# Minibinder mutations against a Loktanella alpha/beta hydrolase

The binder covered a largely hydrophobic patch on an alpha/beta hydrolase family protein from Loktanella, where a loop lies beside a helix and charged residues line the rim. The starting design had 66 residues, forming two helices joined by an aspartate-rich loop. Every structure and outcome here came from prediction, with no binding measured.

Target sequence, possibly one domain of the protein: MSVPVRVFDGDHLRADLVRRGGRVLCVTFDYRRLDRAGFGAMTPSGRIAAAGQDQLMIATRNNDWFVNPDTTALEAVCRSLRHDYAAARALGFSMGGFGAFRMAESLSLGHVVAVSPQVSIAPGVVPFETRYRREALGFDADLGAMAGRHDPRLQGVILCDSLNLPDLTHARMLQVLFPAVRLIRLPGGGHPCTRVLRAAGRSGLIQRLAFGEAWAAGALQRAHRLARGGQPDYWRALSRATAARRPDLATAARQRAAILAAAATGGVDGDPDSA

Starting binder: DDDDDNEDLYRKYMIKLKKFMKKIAARDDDDDDDDDDDDDDDDDEELEELGREVFKLYMKLLRNRR

Predicted complex (target, then binder):
């Protein structure tokens, strides 16, 4: 097994490449970490390894959506590296989903899977997005802009909790820029929208989809649908999403969440939402 | 005048973005039925048109921010 090689080493961005002689470059991105203290470790994917493909792991020092003084220099390395491969595919979660779309041109990606991605965090572009206002203070909206540098032929999938209006709005804005990218709704999945899949032990379907197994799209939708009704957080999300328009449904969903929470552990401490 | 034009452009952007978001919200889980609805036949096209207009205004805002 090849050891990762540092192919970009900047003050704000790093990229590590695992070479296996593959003709497909599989790109994975870091995600937002609430307790971030510099660069985190990125572990090579066992599924990419089993497929014999090369992996490029892109990490950032801060929760900056990969938009920083190193962005352009990393893009130059990505353009050069890309020449060694017949195809490139990417997977990213939240901030990493933004990174996948923002760097798709420099990586000449043919396919992306993005889980709960953002189109931007700039308040002037996405005033509905209030979760990342601190990080947005240093965000260069022009350097972070995808419009004007994107390839609209990019194919892929966005996974999104459709009960989360900000996340759904991001997804729909991304589809305007990338009309060949399909939206898969995982209602009540949370942020990232795959929490139900993780609780059901089906997170592996996401990497299968990202790195070539198109059948996994239907499988993850079915797995989410089958498992979501047993999750109190699904019913809480449904209650919040329907409160104004369908108050009777919202009340019933809140009651269902309480019943499920009581039956499971008799008052397990609530889980905080992750960002 | 340029500042006034940019403020007007941003107001237009916000109006279109709000319309876009309202259309998204109205089409949410209420439309997960896969039957063909007569009242829904052109809504995808309207949403796509709204989205294109949002980004056209956004691109103008980017070019004018100097």
């Amino acid at each position: 097994m090849s050891v990762p090689v540092r192919v970009f080493d900047g003050d704000h961005l790093r990229a590590d490449l695992v070479r296996r002689g593959g003709r497909v470059l599989c790109v994975t991105f870091d995600y937002r970490r609430l307790d971030r203290a510099g660069f985190g470790a990125m572990t090579p994917s066992g599924r990419i390894a089993a497929a014999g493909q090369d992996q490029l792991m892109i990490a950032t020092r801060n929760n900056d959506w990969f938009v920083n003084p190193d962005t352009t220099a990393l893009e130059a390395v990505c353009r050069s590296l890309r020449h060694d491969y017949a195809a490139a595919r990417a997977l990213g979660f939240s901030m990493g989903g933004f990174g996948a779309f923002r760097m798709a041109e420099s990586l000449s990606l043919g396919h992306v899977v993005a889980v709960s991605p953002q189109v931007s965090i700039a308040p002037g572009v996405v005033p509905f997005e209030t979760r990342y206002r601190r990080e947005a203070l240093g965000f260069d909206a022009d350097l972070g802009a995808m419009a004007g540098r994107h390839d609209p032929r990019l194919q892929g999938v966005i996974l999104c909790d459709s009960l989360n209006l900000p996340d759904l709005t991001h997804a729909r804005m991304l589809q305007v820029l990338f009309p060949a990218v399909r939206l898969i709704r995982l209602p009540g999945g949370g942020h990232p929208c795959t929490r139900v899949l993780r609780a059901a032990g089906r997170s592996g379907l996401i990497q299968r989809l990202a790195f070539g197994e198109a059948w996994a799209a239907g499988a993850l939708q079915r797995a989410h649908r089958l498992a979501r009704g047993g999750q109190p957080d699904y019913w809480r999300a449904l209650s919040r999403a329907t409160a104004a328009r369908r108050p009777d449904l919202a009340t019933a969903a809140r009651q269902r969440a309480a019943i499920l929470a009581a039956a499971a552990t008799g008052g397990v401490d609530g889980d905080p939402d992750s960002a | 005048d340029d500042d006034d034009d940019n403020e007007d452009l941003y107001r237009k952007y916000m109006i279109k973005l709000k319309k876009f978001m309202k259309k998204i919200a109205a089409r949410d889980d209420d439309d997960d039925d896969d039957d063909d609805d007569d009242d829904d036949d052109d809504d995808d096209e309207e949403l796509e048109e709204l989205g294109r207009e949002v980004f056209k205004l956004y691109m103008k805002l980017l070019r004018n921010r100097r």

Each design was built on, and compared with, the best one so far, called the baseline.

## Helix 1 and the hydrophobic patch

Design 1, with phenylalanine in place of Tyr13 and tyrosine in place of Phe20, was strongly disfavored by the calculation. In helix 1, Tyr13 had hydrogen-bonded to the backbone of target Val125, while Phe20 lay against target Arg172 and Met173. The variant could not be placed reliably. Removing one hydroxyl or burying the other may have been costly.

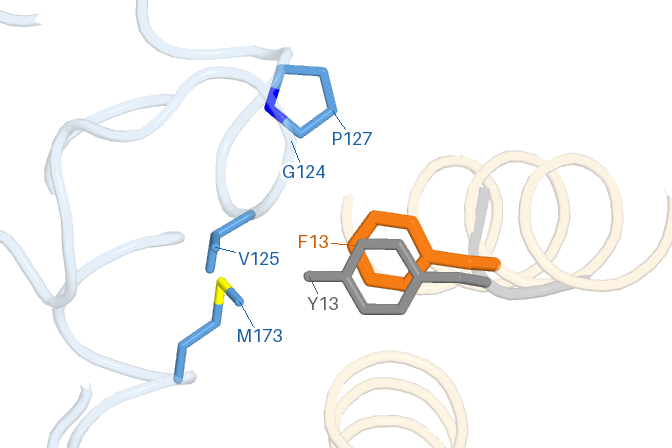
Phenylalanine in place of Tyr13 near target Val125 and Pro127, with the old side chain gray, the new one orange and target residues blue. Here and below, any dashes link polar atoms that lie close in one sampled model; a bond that most other predictions lack is treated as absent in the text.

Design 2 had phenylalanine in place of Leu17 and leucine in place of Tyr58, and was expected to be a much weaker binder. Phe17 kept leucine's contacts with target Pro127 and Met173 and added Phe128 and Thr169. Leu58, in helix 2, still met target Val125. However, binder Tyr13 and Leu62 lost their packing, so the larger ring may have displaced the helices.

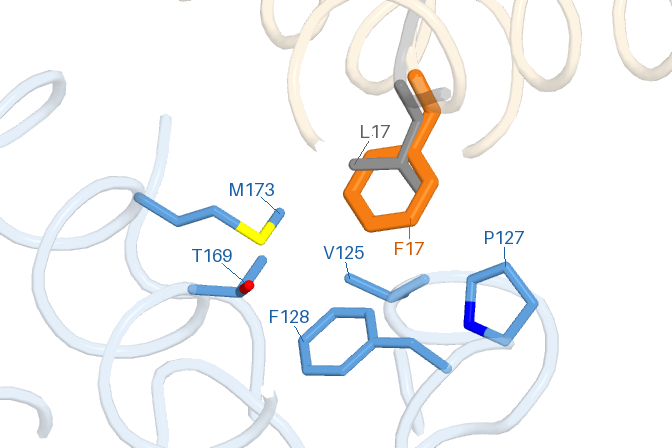
Phenylalanine in place of Leu17, with target Pro127, Phe128, Thr169 and Met173.

Design 3 combined alanine in place of Met14 with phenylalanine in place of Leu17, and the calculation strongly disfavored it. Both original side chains had rested on target Pro127, and no dependable binding mode remained. Shortening the neighbor evidently did not accommodate the ring.

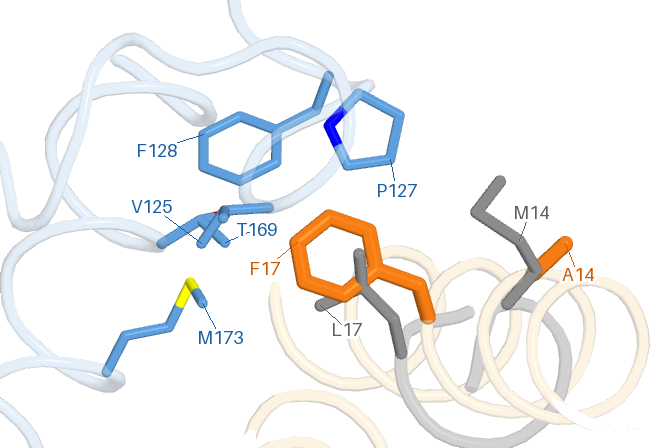
Alanine in place of Met14 and phenylalanine in place of Leu17, near target Pro127 and Phe128.

With methionine in place of Phe20 and glutamate in place of both Leu62 and Arg65, design 4 was expected to bind far more weakly. Its position on the target was uncertain. It gave up the ring against target Met173, and since Leu62 had touched target Asp142, the new acids in helix 2 may also have been repelled.

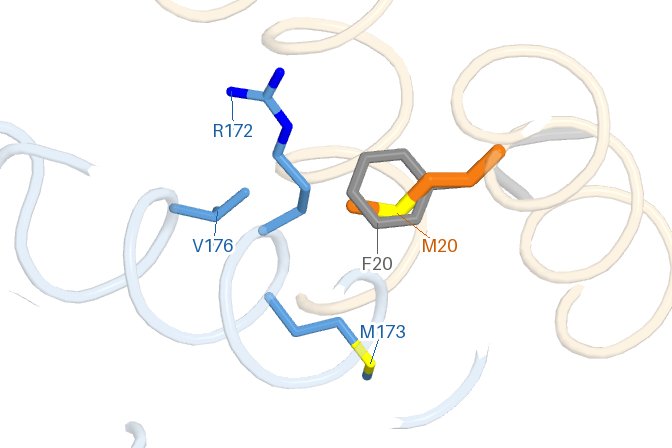
Methionine in place of Phe20, with target Arg172, Met173 and Val176.

Design 5 carried leucine in place of Tyr13 and serine in place of both Phe20 and Ala25. It was heavily disfavored by the calculation, and yielded no trustworthy complex. Two aromatic contacts were removed, and a polar group replaced the methyl against target Leu165, plausibly leaving too little hydrophobic surface.

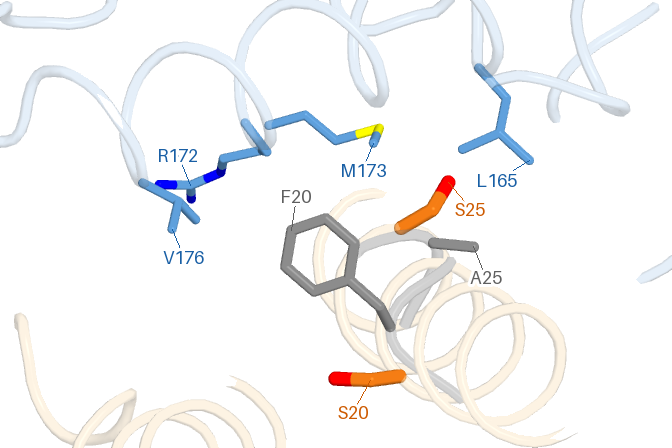
Serine in place of Phe20 and Ala25, overlaid on the earlier pose beside target Leu165, Arg172 and Met173.

## Helix 2 and the end of helix 1

Design 6, with only leucine in place of Tyr58, was favored by the calculation and became the baseline. Leucine lay against target Val125 as tyrosine had, while binder Leu47 and Leu62 lost packing, so the contacts did not explain the gain. The result did implicate Phe17 in the decline of design 2.

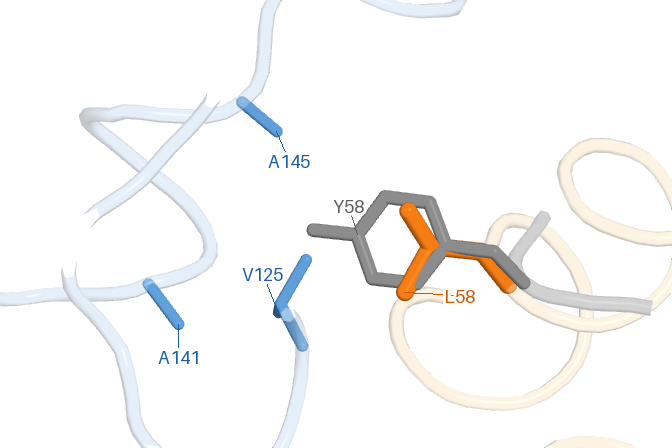
Leucine in place of Tyr58, with target Val125, Ala141 and Ala145.

Design 7 introduced isoleucine in place of Arg27 and glutamate in place of Asp28, and was expected to be a stronger binder. Arg27 had made no steady contact, and Ile27 only grazed target Arg172 and Arg185. Glu28 kept aspartate's contact with target Leu168 and salt bridge to Arg185, and also paired with Arg172. A longer acid and one less positive charge probably suited these arginines. Both mutations were kept.

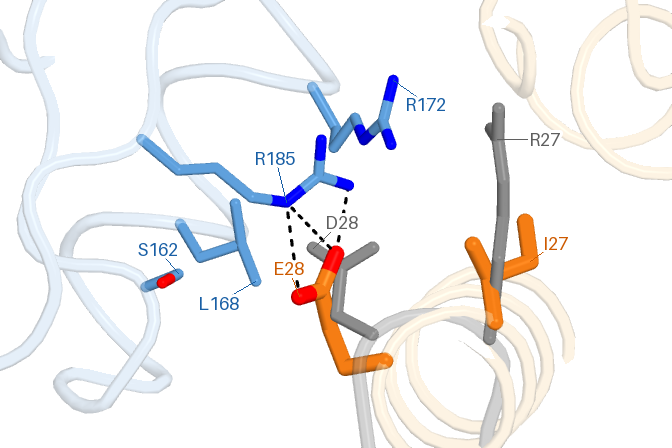
Isoleucine in place of Arg27 and glutamate in place of Asp28, near target Leu168, Arg172 and Arg185.

## The binder's loops and their neighbors

Design 8, with asparagine in place of Asp29 and tyrosine in place of Asp33, was rated level with the baseline and set aside. Asn29 traded a salt bridge with target Arg245 for packing and a backbone hydrogen bond. Tyr33 reached target Leu238 from a previously idle loop position, while binder Phe20 left target Val176. Gains and losses may have cancelled.

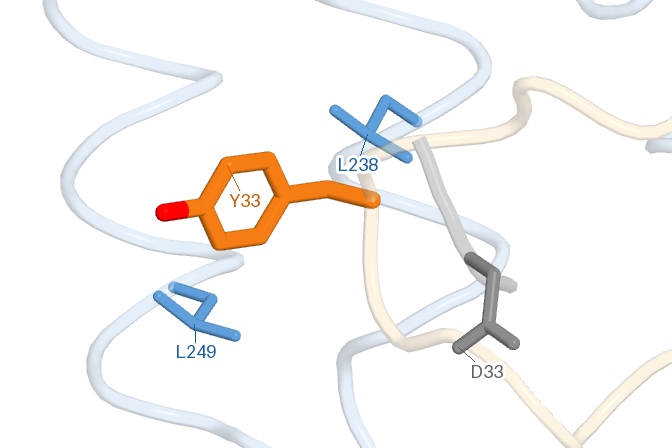
Tyrosine in place of Asp33 near target Leu238 and Leu249, with the old binder overlaid on the new pose.

Asparagine in place of Asp1, in design 9, left predicted binding essentially unchanged and was not kept. Neither side chain at the binder's N-terminus engaged the target steadily.

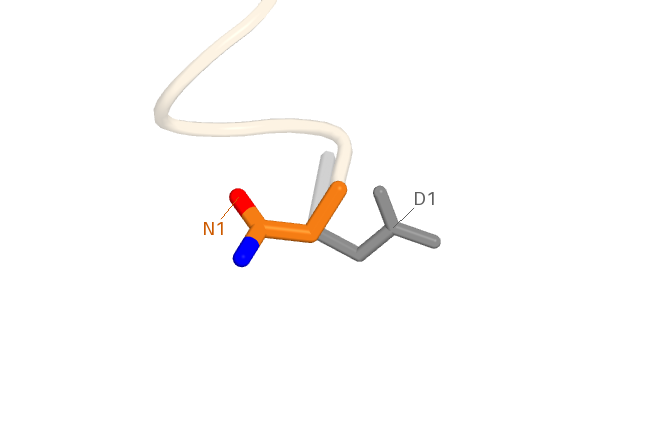
Asparagine in place of Asp1, with no target residue close enough to draw.

Design 10 had histidine in place of Asp31, tyrosine in place of Asp33 and arginine in place of Leu62. The calculation favored it, and it became the baseline. His31 settled against target Arg185, which aspartate had only brushed. Tyr33 met target Leu238 and made a backbone hydrogen bond with Arg228. Arg62, replacing a loosely engaged leucine, lay on target Ala145 and hydrogen-bonded to the backbone of Ala147. All three gained contacts, so none could take sole credit.

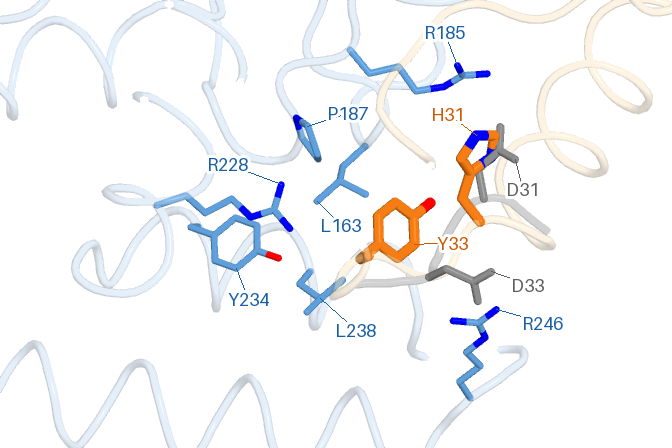
Histidine in place of Asp31 and tyrosine in place of Asp33 near target Arg185, Arg228 and Leu238, with the old binder overlaid on the new pose.

## Side chains facing the target helix

Design 11, with lysine in place of Phe20, phenylalanine in place of Leu47 and leucine in place of Gly51, was expected to be a far weaker binder. No reliable pose emerged. Phe20 and Leu47 had both lain against target Arg172, which might repel a lysine. Gly51 had skimmed target Val176, possibly leaving no room for leucine.

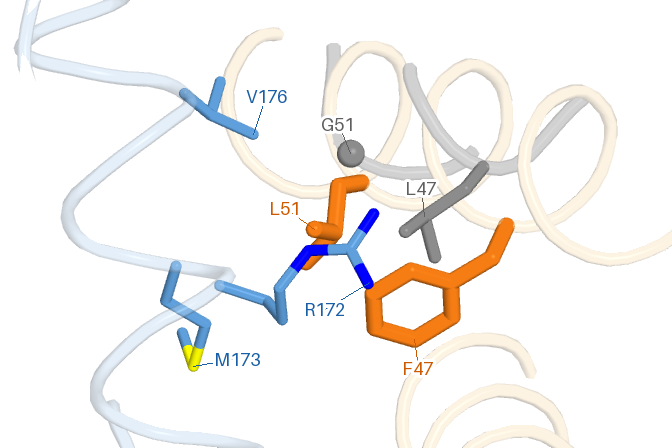
Phenylalanine in place of Leu47 and leucine in place of Gly51, near target Arg172, Met173 and Val176.

Design 12 placed arginine at both Tyr10 and His31, with valine in place of Ile24, and the calculation showed no real preference. Arg10 lost tyrosine's contact with target Gly124, Val24 held target Leu168 and Arg172 but lost Leu165 and Thr169, and Arg31 brought like charge near target Arg185. New packing by binder Phe20 and Ala25 may have compensated. The baseline stayed.

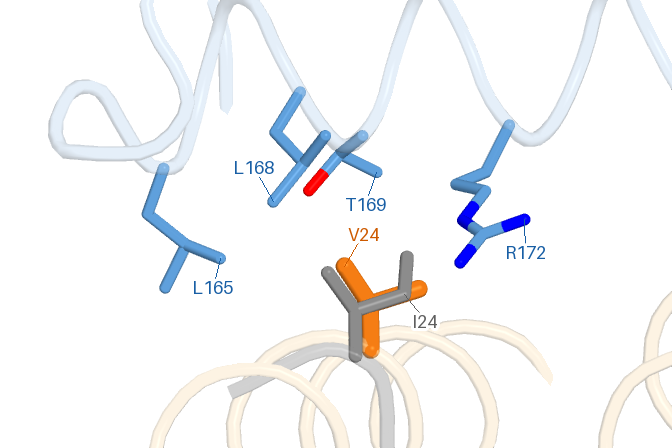
Valine in place of Ile24, with target Leu165, Leu168, Thr169 and Arg172.

## The connecting loop and outlying helix positions

Serine in place of Asp36 and methionine in place of Asp44 made design 13 a stronger binder by prediction, and both were carried forward. Ser36 exchanged a salt bridge to target Arg225 for a backbone hydrogen bond with Arg185. Met44 just reached target Arg172, where aspartate had made no steady contact. Binder Asp29 switched from a salt bridge with target Arg245 to one with Arg246, joined by binder Asp32, while Asp41 lost its bridge to Arg172. The benefit may have come from a reseated loop.

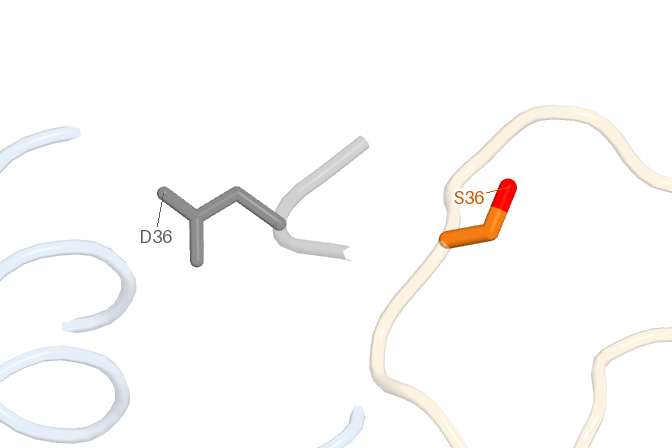
Serine in place of Asp36, with the old binder overlaid on the new pose and no target residue close enough to draw.

Design 14, with lysine in place of Ile15 and methionine in place of Lys60, was expected to bind about equally and was dropped. Neither helical position held a steady target contact before or after.

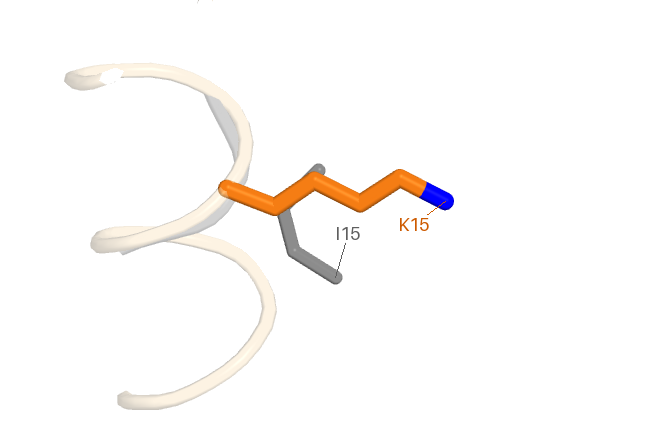
Lysine in place of Ile15, with no target residue within drawing range.

The calculation was indifferent to design 15, which had asparagine in place of Asp29 and lysine in place of Asp30. Asn29 lost aspartate's bonds to target Arg246, and position 30 stayed uninvolved. New hydrogen bonds from binder Tyr10 to target Gly124 and binder His31 to target Arg185 perhaps offset the loss. Neither mutation was retained.

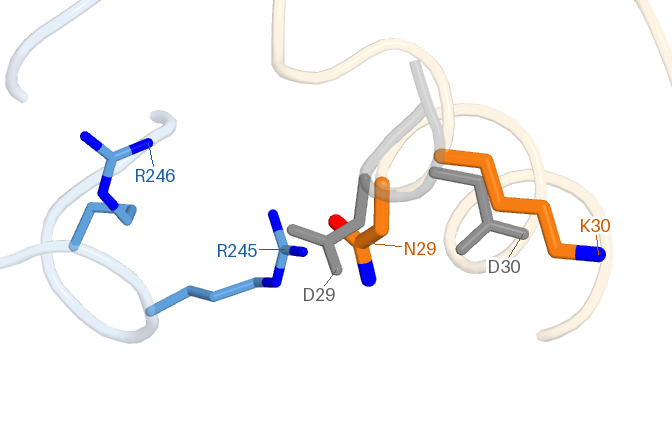
Asparagine in place of Asp29 and lysine in place of Asp30, near target Arg245 and Arg246.

Glutamate in place of Asp39, in design 16, was neither favored nor disfavored, and was left out. Either acid bridged from the loop to target Arg172 and Arg185, suggesting that length mattered little here.

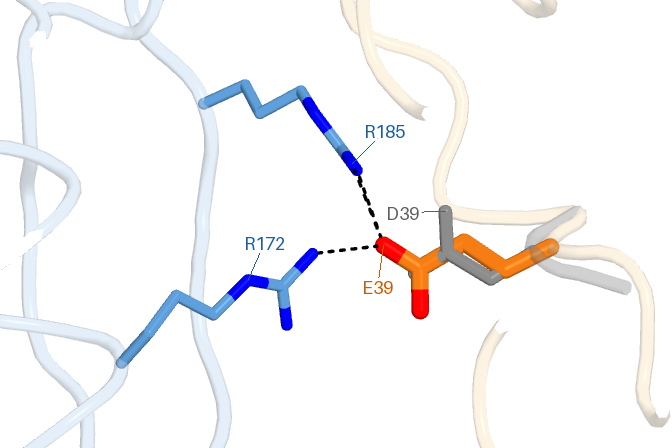
Glutamate in place of Asp39, with target Arg172 and Arg185.

Design 17, with asparagine in place of Asp29 and lysine in place of Glu48, was expected to match the baseline and was not adopted. Asn29 still touched target Arg245 but let go of Arg246, while position 48 in helix 2 stayed clear of the target. That salt bridge again appeared dispensable.

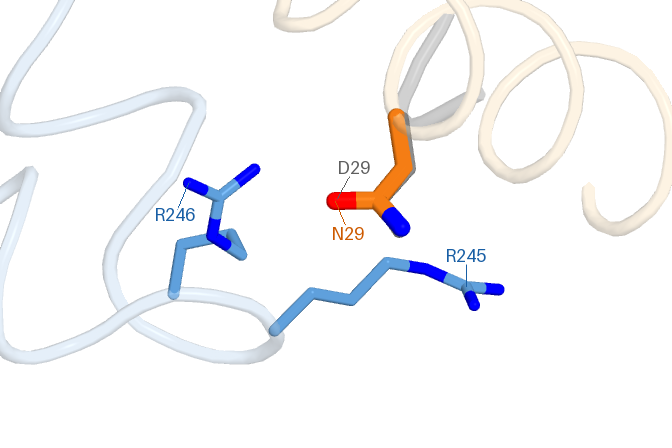
Asparagine in place of Asp29, with target Arg245 and Arg246.

## The whole interface

Design 13 was the best overall, with a confidently modelled interface and far stronger expected binding than the start. It had accumulated Ile27, Glu28, His31, Tyr33, Ser36, Met44, Leu58 and Arg62.

Its sequence: DDDDDNEDLYRKYMIKLKKFMKKIAAIEDDHDYDDSDDDDDDDMEELEELGREVFKLLMKLRRNRR

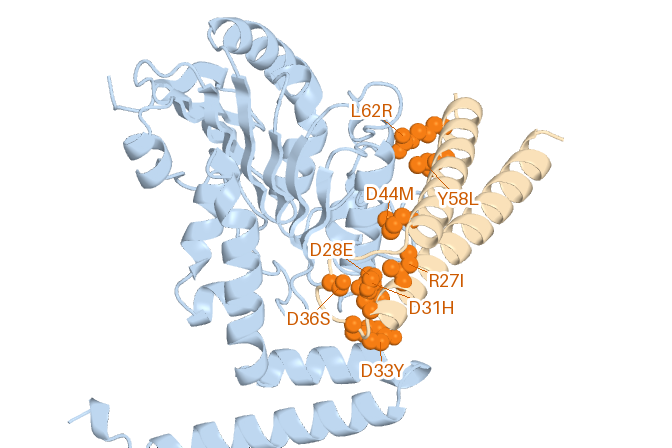
The final complex, with the target pale blue, the binder pale orange and side chains that differ from the start as orange spheres.

The predictions favored a hydrophobic core of binder Tyr13, Met14, Leu17, Phe20, Met21, Ile24 and Phe55, covering target Val125, Pro127, Phe128 and the helix from Leu165 to Leu177. Leucine was preferred to tyrosine at binder position 58. At the rim, they favored acids such as binder Glu28, Asp35 and Asp39 facing target arginines, along with a combination that put binder Tyr33 on target Leu238 and binder Arg62 by target Ala145.

They argued against phenylalanine at binder position 17. Replacing Tyr13 or Phe20, acidifying the end of helix 2 and adding bulk at positions 47 and 51 also looked risky, although each was tried only alongside other mutations.